Researcher: The target is a glyoxalase from the Rhodococcus erythropolis group.

Target sequence: MAFDISALNPKQQEVVAFWQGYNVPGEWRLGATDERGATEVFMKGDGFEWSILIEPNGEMATQERRDGGEWETGIEI

Starting minibinder: PRVRIRVRVKDGKTLRGVEVFLIEGDRLILIPITVVERGDDQIVVVFMWPTDGIVSVLVVIYYLDKNGNPQVAEVPQKVRPEPPQ

Predicted complex (target, then binder):
Amino acid sequence: MAFDISALNPKQQEVVAFWQGYNVPGEWRLGATDERGATEVFMKGDGFEWSILIEPNGEMATQERRDGGEWETGIEI
Amino acid sequence: PRVRIRVRVKDGKTLRGVEVFLIEGDRLILIPITVVERGDDQIVVVFMWPTDGIVSVLVVIYYLDKNGNPQVAEVPQKVRPEPPQ
Repeated sequence: MAFDISALNPKQQEVVAFWQGYNVPGEWRLGATDERGATEVFMKGDGFEWSILIEPNGEMATQERRDGGEWETGIEI
Repeated sequence: PRVRIRVRVKDGKTLRGVEVFLIEGDRLILIPITVVERGDDQIVVVFMWPTDGIVSVLVVIYYLDKNGNPQVAEVPQKVRPEPPQ
């Protein structure tokens, strides 16, 4: 099934475009939208997944999990 | 719901500890955390948050550099609880 974000507002679509711009191989899918309009999108790559929660104003939080493990936010220095 | 953060260091650094503060305007409020994994190059912490939205935090990382000298990094980060099932 094609990944269709046309129902998201322009700021949310820009966030998706930003992440797609890294060209990481994987399959994108649309997640749930809550009552406030915050929408989640997922990307499943080889052995990992991203979750990107996107607020209507364009704010976002990302998480990753590996091989079906726990979702987490990563920080590396 | 639970917020899970993995902190890693590279290039010969050694992790010593992590604190997490809520950023609320110009204030920093210490968040109680539980350390659920700990090693020389990574620490995983968890805290409970009452809502599902995005939370702005400051992650304060205490580490030794490659020469063994104590250092501190302050990393602003937007986090959220684990996605719903």

Modeller: Every structure and outcome here is computed by a structural model, so the effects are plausible but have not been measured.

Researcher: The first trial is Ile54Lys. The binder's Ile54 sits in a loop, against the target's Glu55, Met60 and Ala61. What happens?

Modeller: The variant is predicted to bind much more weakly, so the starting design remains the incumbent. The lysine forms a salt bridge with Glu55 and still reaches Ala61, but loses Met60. An exposed charge pair probably cannot replace the isoleucine's hydrophobic fit.

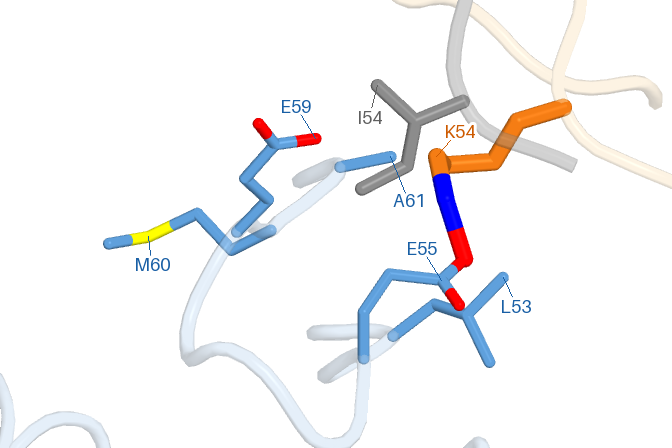
Ile54Lys near the target's Glu55, Met60 and Ala61, with the old side chain in gray, the new one in orange and target residues in blue. Throughout, dashed lines are the polar contacts of just the one model drawn; the description keeps to bonds found in a majority of the models.

Researcher: What about Ile5Tyr, Ile61Trp, Val75Tyr and Val79Ile together? In that order, these binder strand residues touch the target's Ile75, Ile77, Ile75 and Thr73.

Modeller: Computed binding goes down sharply. Tyr5 spreads across the target's Thr73, Gly74 and Ile75, and Trp61 spans its Ile75 and Ile77, but the binder's Val59 loses Ile75 and Ile79 only grazes the target. The aromatic rings may crowd a patch suited to smaller side chains, though no single mutation can be blamed.

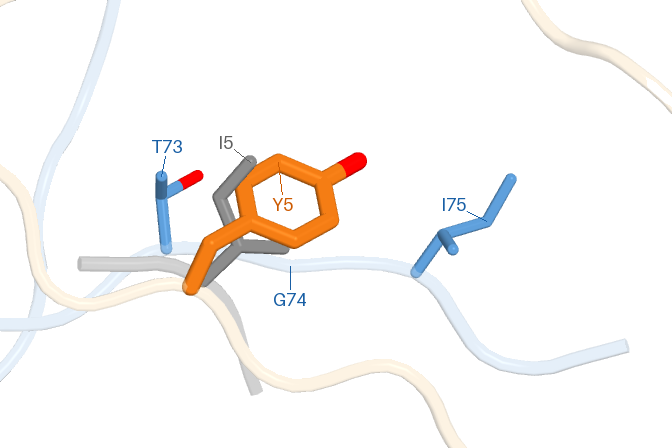
Ile5Tyr beside the target's Thr73, Gly74 and Ile75.

Researcher: Next come Arg6Tyr, Lys10Ser, Lys13Glu and Glu82Arg. The binder's Arg6 forms a salt bridge with the target's Glu72. Lys10 touches the target's Glu76 and Ile77, Lys13 its Ile77, and Glu82 its Trp71, close to the like-charged Glu70.

Modeller: This scores below the incumbent. Tyr6 keeps the backbone hydrogen bonds to the target's Thr73 and Ile75 but has no salt bridge. Ser10 loses Glu76, Glu13 hardly reaches Ile77, and Arg82 leaves Trp71. Removing positive charges along this acidic target strand may contribute.

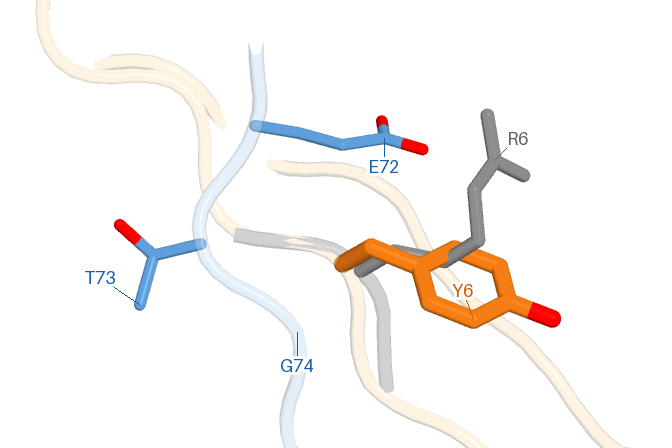
Arg6Tyr beside the target's Glu72, Thr73 and Gly74.

Researcher: And Arg4Gln, Arg6Leu, Tyr63Phe and Gln77Phe? Both binder arginines pair with the target's Glu72. Tyr63 rests on the target's Ile77, and Gln77 on its Thr73 and Ile75.

Modeller: It scores far below the incumbent, and the model cannot place the binder reliably, so there are no new contacts to read. Losing both partners of Glu72 is a plausible cause, but the other mutations could also matter.

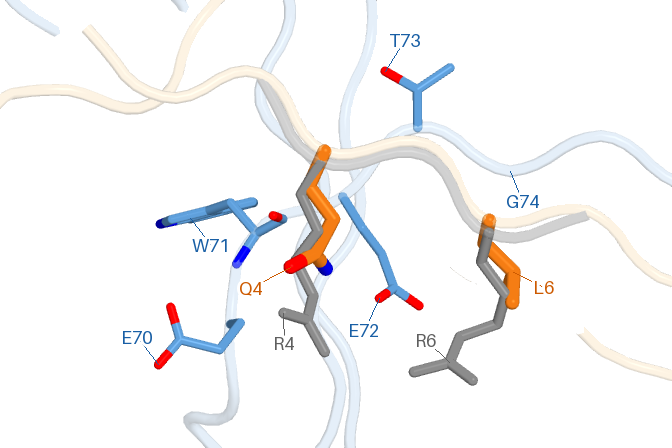
Arg6Leu and Arg4Gln, laid onto the earlier design's pose, near the target's Glu70 to Gly74.

Researcher: What does Arg6Thr do alone? The arginine bridges to the target's Glu72, while its backbone bonds to Thr73 and Ile75.

Modeller: It is predicted to be deleterious. Thr6 keeps those backbone bonds and hydrogen-bonds to Glu72. The binder's Arg8 picks up a salt bridge to that glutamate, while Arg4 loses its own. This suggests that a long, positive side chain at position 6 serves Glu72 better than a short, neutral one.

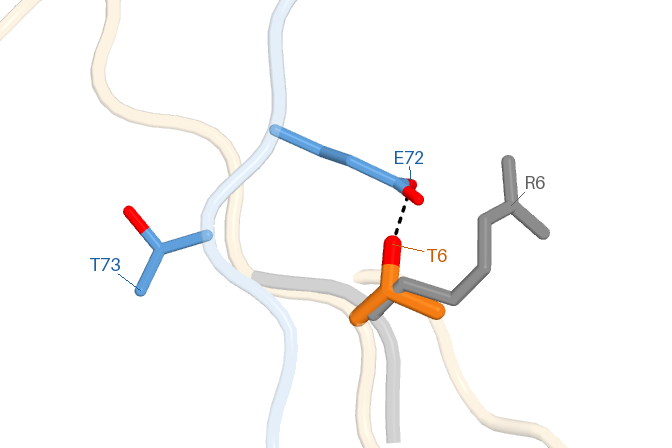
Arg6Thr beside the target's Glu72 and Thr73.

Researcher: Now take Gln77Glu with Arg80Lys. The binder's Gln77 lies on the target's Thr73 and Ile75. Arg80, in a loop, bridges to the target's Glu40, hydrogen-bonds to Ser51 and touches Leu53, Ala61 and Gln63.

Modeller: The pair is predicted to bind more tightly, and this becomes the incumbent. Glu77 stays on Ile75. Lys80 keeps the arginine's partners, adds the target's Thr62, and makes a backbone hydrogen bond to Gln63 as the binder's Pro81 loses one. The slimmer lysine may let the loop sit better, though the credit cannot be divided.

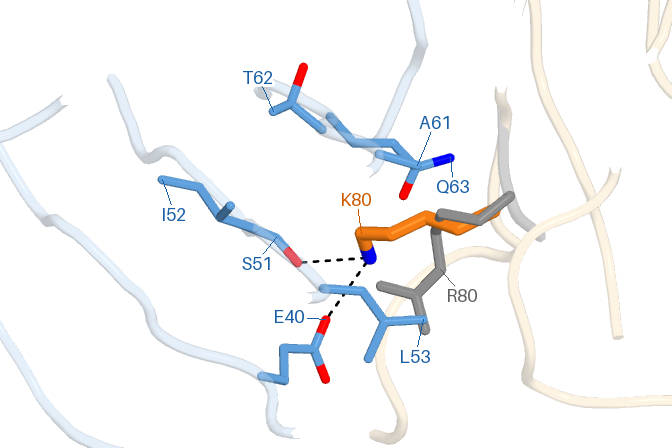
Arg80Lys among target residues including Glu40, Ser51, Leu53 and Gln63.

Researcher: How about Arg4Glu and Val9Ile? The binder's Arg4 lies along the target's Glu70, Trp71 and Glu72, bridging to Glu72, and Val9 touches the target's Ile77.

Modeller: Computed binding falls steeply, and no dependable arrangement of the complex emerges. A glutamate facing Glu70 and Glu72 would likely be repelled, although the extra bulk at position 9 is not ruled out.

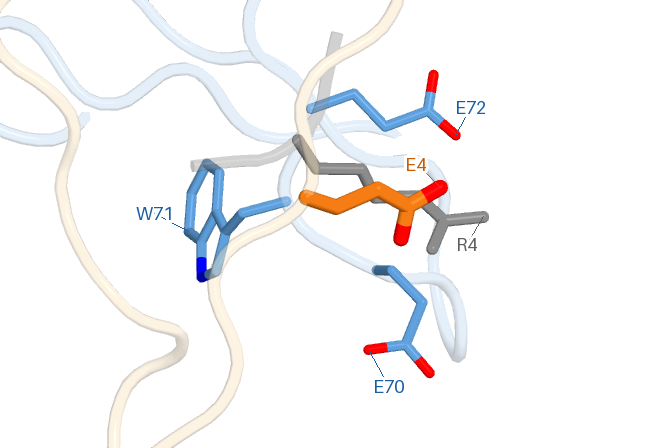
Arg4Glu near the target's Glu70, Trp71 and Glu72.

Researcher: The next trial combines Gly53Arg and Glu82Pro, both in binder loops. Gly53 only skims the target's Arg36 and Leu53, while Glu82 touches its Trp71 near Glu70.

Modeller: The combination is predicted to be neutral and is not kept. Pro82 holds on to Trp71 without the charge clash, and the binder's Pro83 gains the target's Ser51. Arg53 meets Arg36, bringing two positive charges together. These effects might cancel, or each might be small.

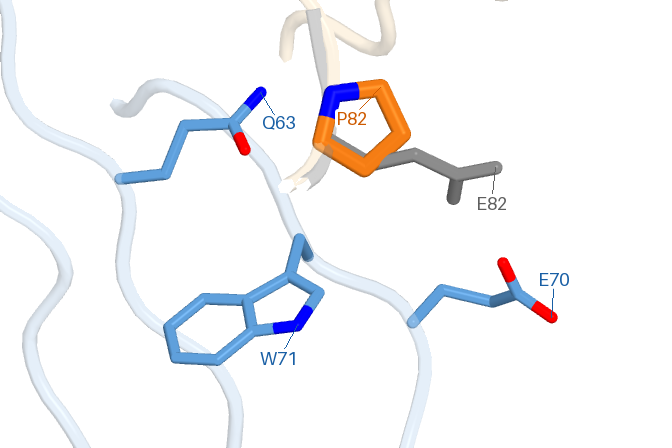
Glu82Pro near the target's Gln63, Glu70 and Trp71.

Researcher: What about Gly53Arg alone, replacing that glancing contact with the target's Arg36 and Leu53?

Modeller: It scores level with the incumbent, which stays. The arginine again lies against Arg36, where added contact may offset repulsion. This suggests that Glu82Pro also does little in the preceding pair.

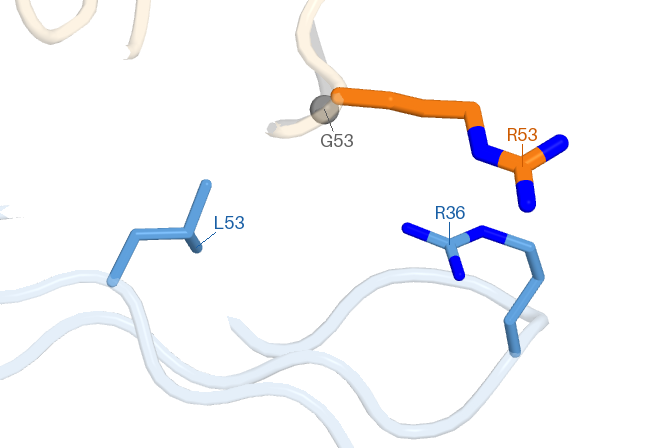
Gly53Arg beside the target's Arg36 and Leu53.

Researcher: Consider Thr51Ser, Ser56Asp, Pro81Lys and Glu82Pro. The binder's Thr51 and Ser56 make no lasting target contact. Pro81 brushes the target's Gln63, and Glu82 still sits by Trp71 and Glu70.

Modeller: Computed binding goes up, and all four mutations enter the incumbent. Ser51 and Asp56 stay clear of the target, Lys81 only brushes Gln63, and Pro82 rests on Trp71. The binder's Pro83 gains the target's Ser51 and Lys10 gains its Ile77, while Arg2 loses a salt bridge to its Glu70. The contacts do not clearly explain the gain, and Glu82Pro brings none in its earlier pairing.

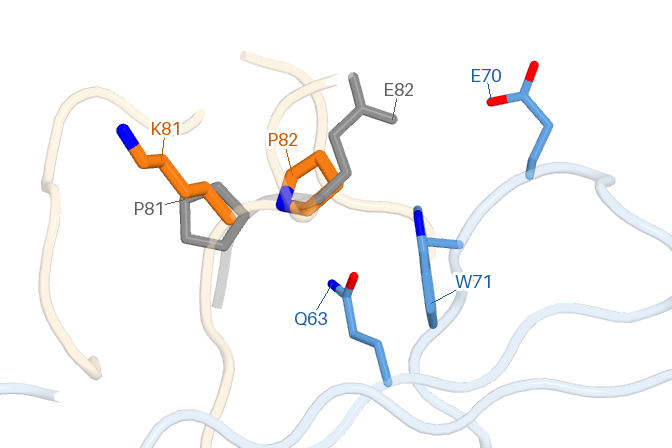
Glu82Pro and Pro81Lys near the target's Gln63, Glu70 and Trp71.

Researcher: What follows from Ile54Leu with Lys78Glu? The binder's Ile54 now covers the target's Glu55, Glu59, Met60 and Ala61, and Lys78 touches Ala61.

Modeller: This is predicted to be strongly deleterious. Leu54 shifts to the target's Leu53 and Glu55, abandoning Glu59, Met60 and Ala61, while Glu78 lands near the negative Glu59. Either could hurt. Like lysine, leucine at position 54 loses Met60, which hints that isoleucine's shape matters.

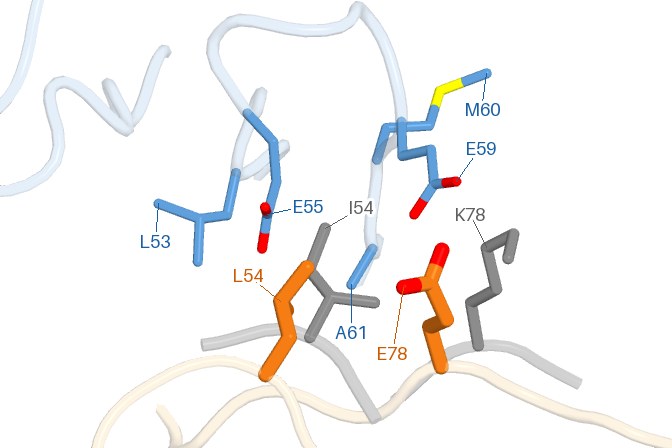
Ile54Leu and Lys78Glu near the target's Leu53, Glu55, Glu59, Met60 and Ala61.

Researcher: And Pro50Asp? That binder loop proline has no consistent contact with the target.

Modeller: It scores above the incumbent and replaces it. The aspartate makes no consistent contact either, and the binder's Lys80 merely loses the target's Thr62. The contacts leave the gain unexplained; an effect on the loop's shape is possible.

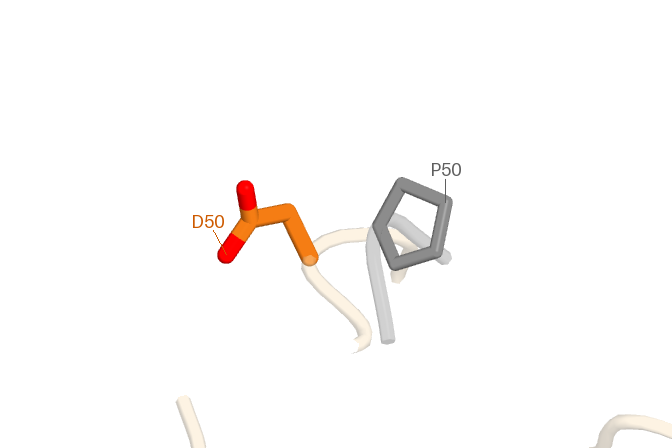
Pro50Asp, with no target residue close enough to be drawn.

Researcher: Then there are Arg4Leu, Lys10Arg, Val59Ile and Val75Ser. The binder's Arg4 bridges to the target's Glu72 and Lys10 to its Glu76, while both valines touch its Ile75.

Modeller: Computed binding is about unchanged, so none is kept. Leu4 still lies against Glu70 and Glu72 and keeps its backbone bond to the target's Thr73, while the binder's Arg2 bridges to Glu70. Arg10 preserves the Glu76 bridge, Ile59 stays on Ile75, and Ser75 scarcely reaches it. The salt bridge at position 4 seems dispensable here, perhaps because nearby arginines compensate.

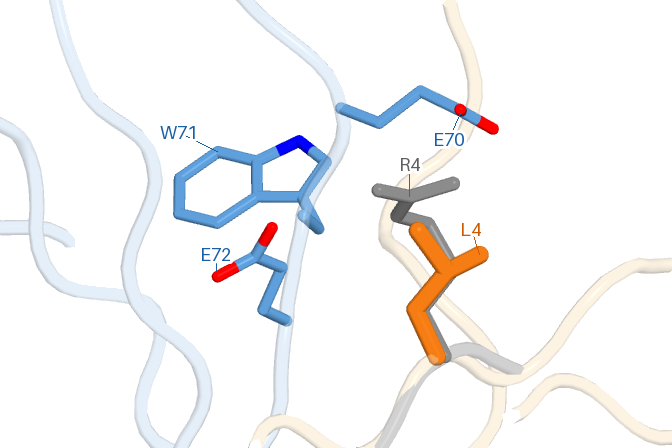
Arg4Leu beside the target's Glu70, Trp71 and Glu72.

Researcher: What does Asp52Trp do? This binder loop aspartate makes only faint contact with the target's Arg36.

Modeller: The variant is predicted to bind far more weakly. The tryptophan reaches the target's Asp34, Ala38 and Leu53. However, the binder's Ile54 and Lys80 lose their backbone hydrogen bonds to the target's Glu55 and Gln63, and Pro82 leaves Trp71. The large ring probably gains its contacts by displacing both loops.

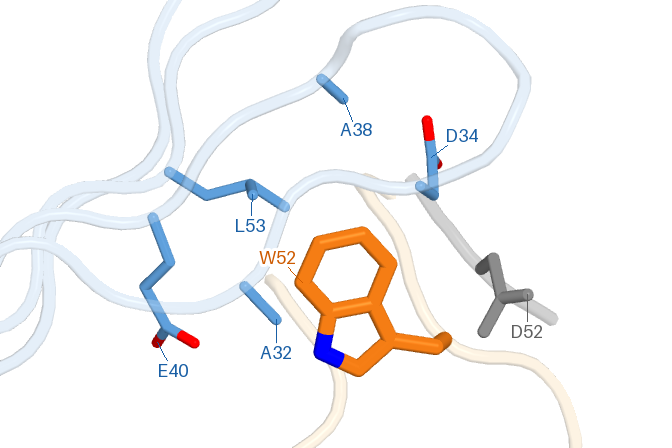
Asp52Trp among the target's Ala32, Asp34, Ala38, Glu40 and Leu53.

Researcher: How do Lys13Leu and Pro83Thr fare? The binder's Lys13 touches the target's Ile77, and Pro83 nestles among its Glu40, Phe42, Ser51 and Trp71.

Modeller: They score below the incumbent. Leu13 largely loses Ile77. Thr83 keeps the proline's neighbours and adds hydrogen bonds to Glu40, Ser51 and Trp71. Those bonds may not repay the loss of proline's rigidity, or the cost may lie at position 13.

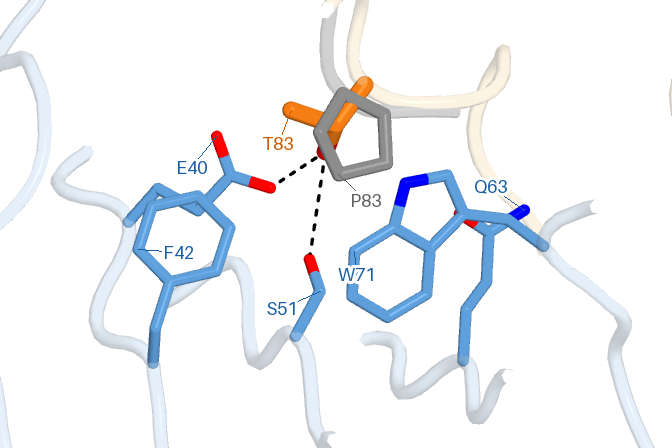
Pro83Thr among the target's Glu40, Phe42, Ser51, Gln63 and Trp71.

Researcher: What about Glu77Ile? The binder's glutamate lies across the target's Thr73 and Ile75.

Modeller: It is predicted to be neutral, and the glutamate stays. The new isoleucine touches Ile75 but not Thr73. The position apparently needs no charge, and making it hydrophobic offers no clear benefit.

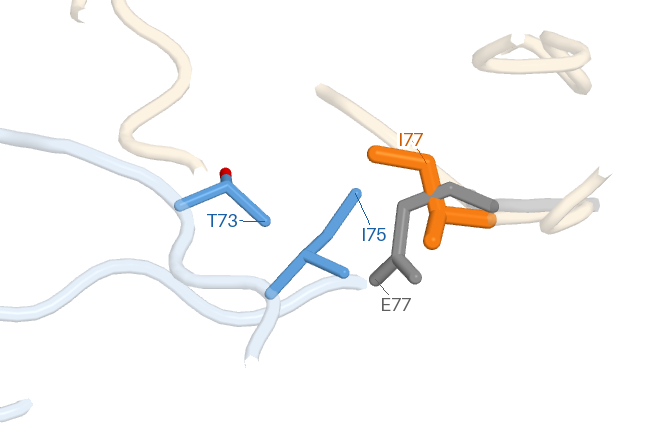
Glu77Ile beside the target's Thr73 and Ile75.

Researcher: Take Arg4Leu with Lys80Ala. The binder's Arg4 bridges to the target's Glu72. Lys80 bridges to the target's Glu40 and contacts Ser51, Leu53, Ala61 and Gln63.

Modeller: This scores about the same, leaving the incumbent in place. Leu4 behaves as before, with the binder's Arg2 again reaching the target's Glu70. Ala80 keeps only the backbone hydrogen bond to Gln63, and the binder's Lys81 adds another. At position 80, backbone placement may matter more than the side chain's contacts.

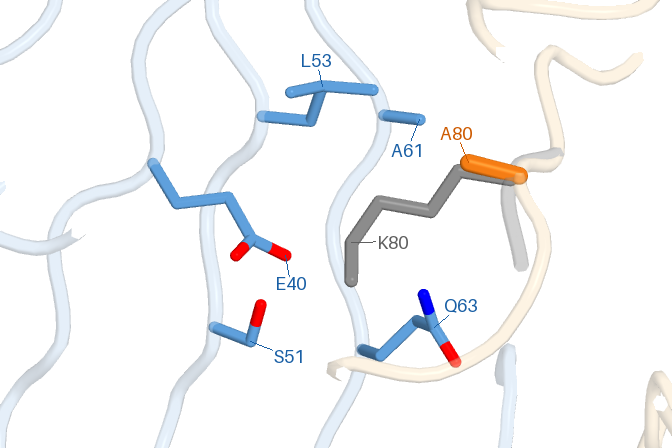
Lys80Ala near the target's Glu40, Ser51, Leu53, Ala61 and Gln63.

Researcher: And Asp40Lys with Lys80Arg? The binder's Asp40 has no regular target partner, while Lys80 has its bridge to the target's Glu40 and its backbone bond to Gln63.

Modeller: Computed binding goes down. Lys40 finds no partner either. Arg80 keeps the salt bridge but lacks the backbone bond, and the binder's Ile54 loses its own to the target's Glu55. Arginine may seat the loop less well than lysine or alanine, consistent with the earlier trials, though Asp40Lys could contribute.

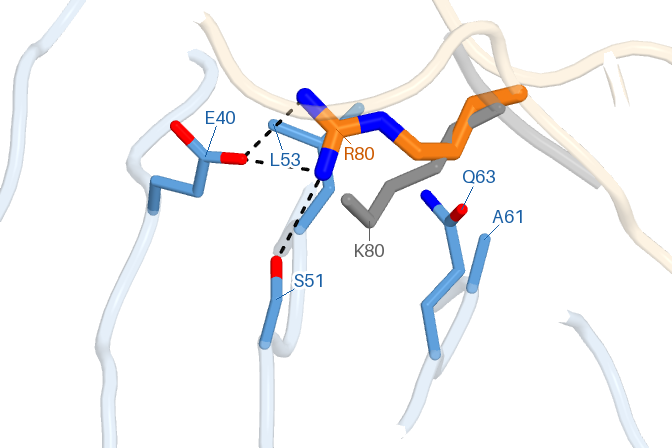
Lys80Arg near the target's Glu40, Ser51, Leu53, Ala61 and Gln63.

Researcher: Which design is best overall?

Modeller: It is the incumbent carrying Pro50Asp, Thr51Ser, Ser56Asp, Gln77Glu, Arg80Lys, Pro81Lys and Glu82Pro. It is predicted to bind much more tightly than the starting design, with a confidently modelled interface.

Its sequence: PRVRIRVRVKDGKTLRGVEVFLIEGDRLILIPITVVERGDDQIVVVFMWDSDGIVDVLVVIYYLDKNGNPQVAEVPEKVKKPPPQ

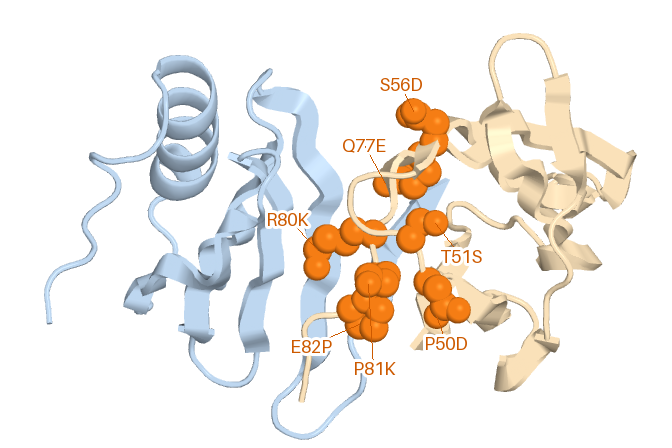
The final complex, with the target in pale blue, the binder in pale orange and side chains that differ from the start as orange spheres.

Researcher: What does this target want from a binder?

Modeller: The predictions favor a binder strand that pairs, backbone to backbone, with the target's Thr73, Ile75 and Ile77 through positions 4, 6, 8 and 10. Arg6 suits the target's Glu72, and lysine or arginine at position 10 suits its Glu76. Position 4 appears to accept arginine or leucine. The binder's Ile5, Val9, Val59, Ile61, Tyr63 and Val75 give the target's Ile75 and Ile77 a largely hydrophobic seat, with Lys13 alongside.

In the loops, the predictions favor isoleucine at position 54, against the target's Met60 and Ala61, and lysine or alanine at 80, with its backbone bonded to the target's Gln63. The best design also sets Pro82 and Pro83 against the target's Trp71, keeps Lys78 by its Glu59, and has aspartate at 50, just outside the interface.

They disfavor tryptophan at position 52 and threonine at 6. Less certainly, since these mutations come in groups, they argue against glutamate at 4 or 78, arginine at 80, and several new aromatics around the target's Ile75. Extra contacts do not seem worth unsettling those already in place.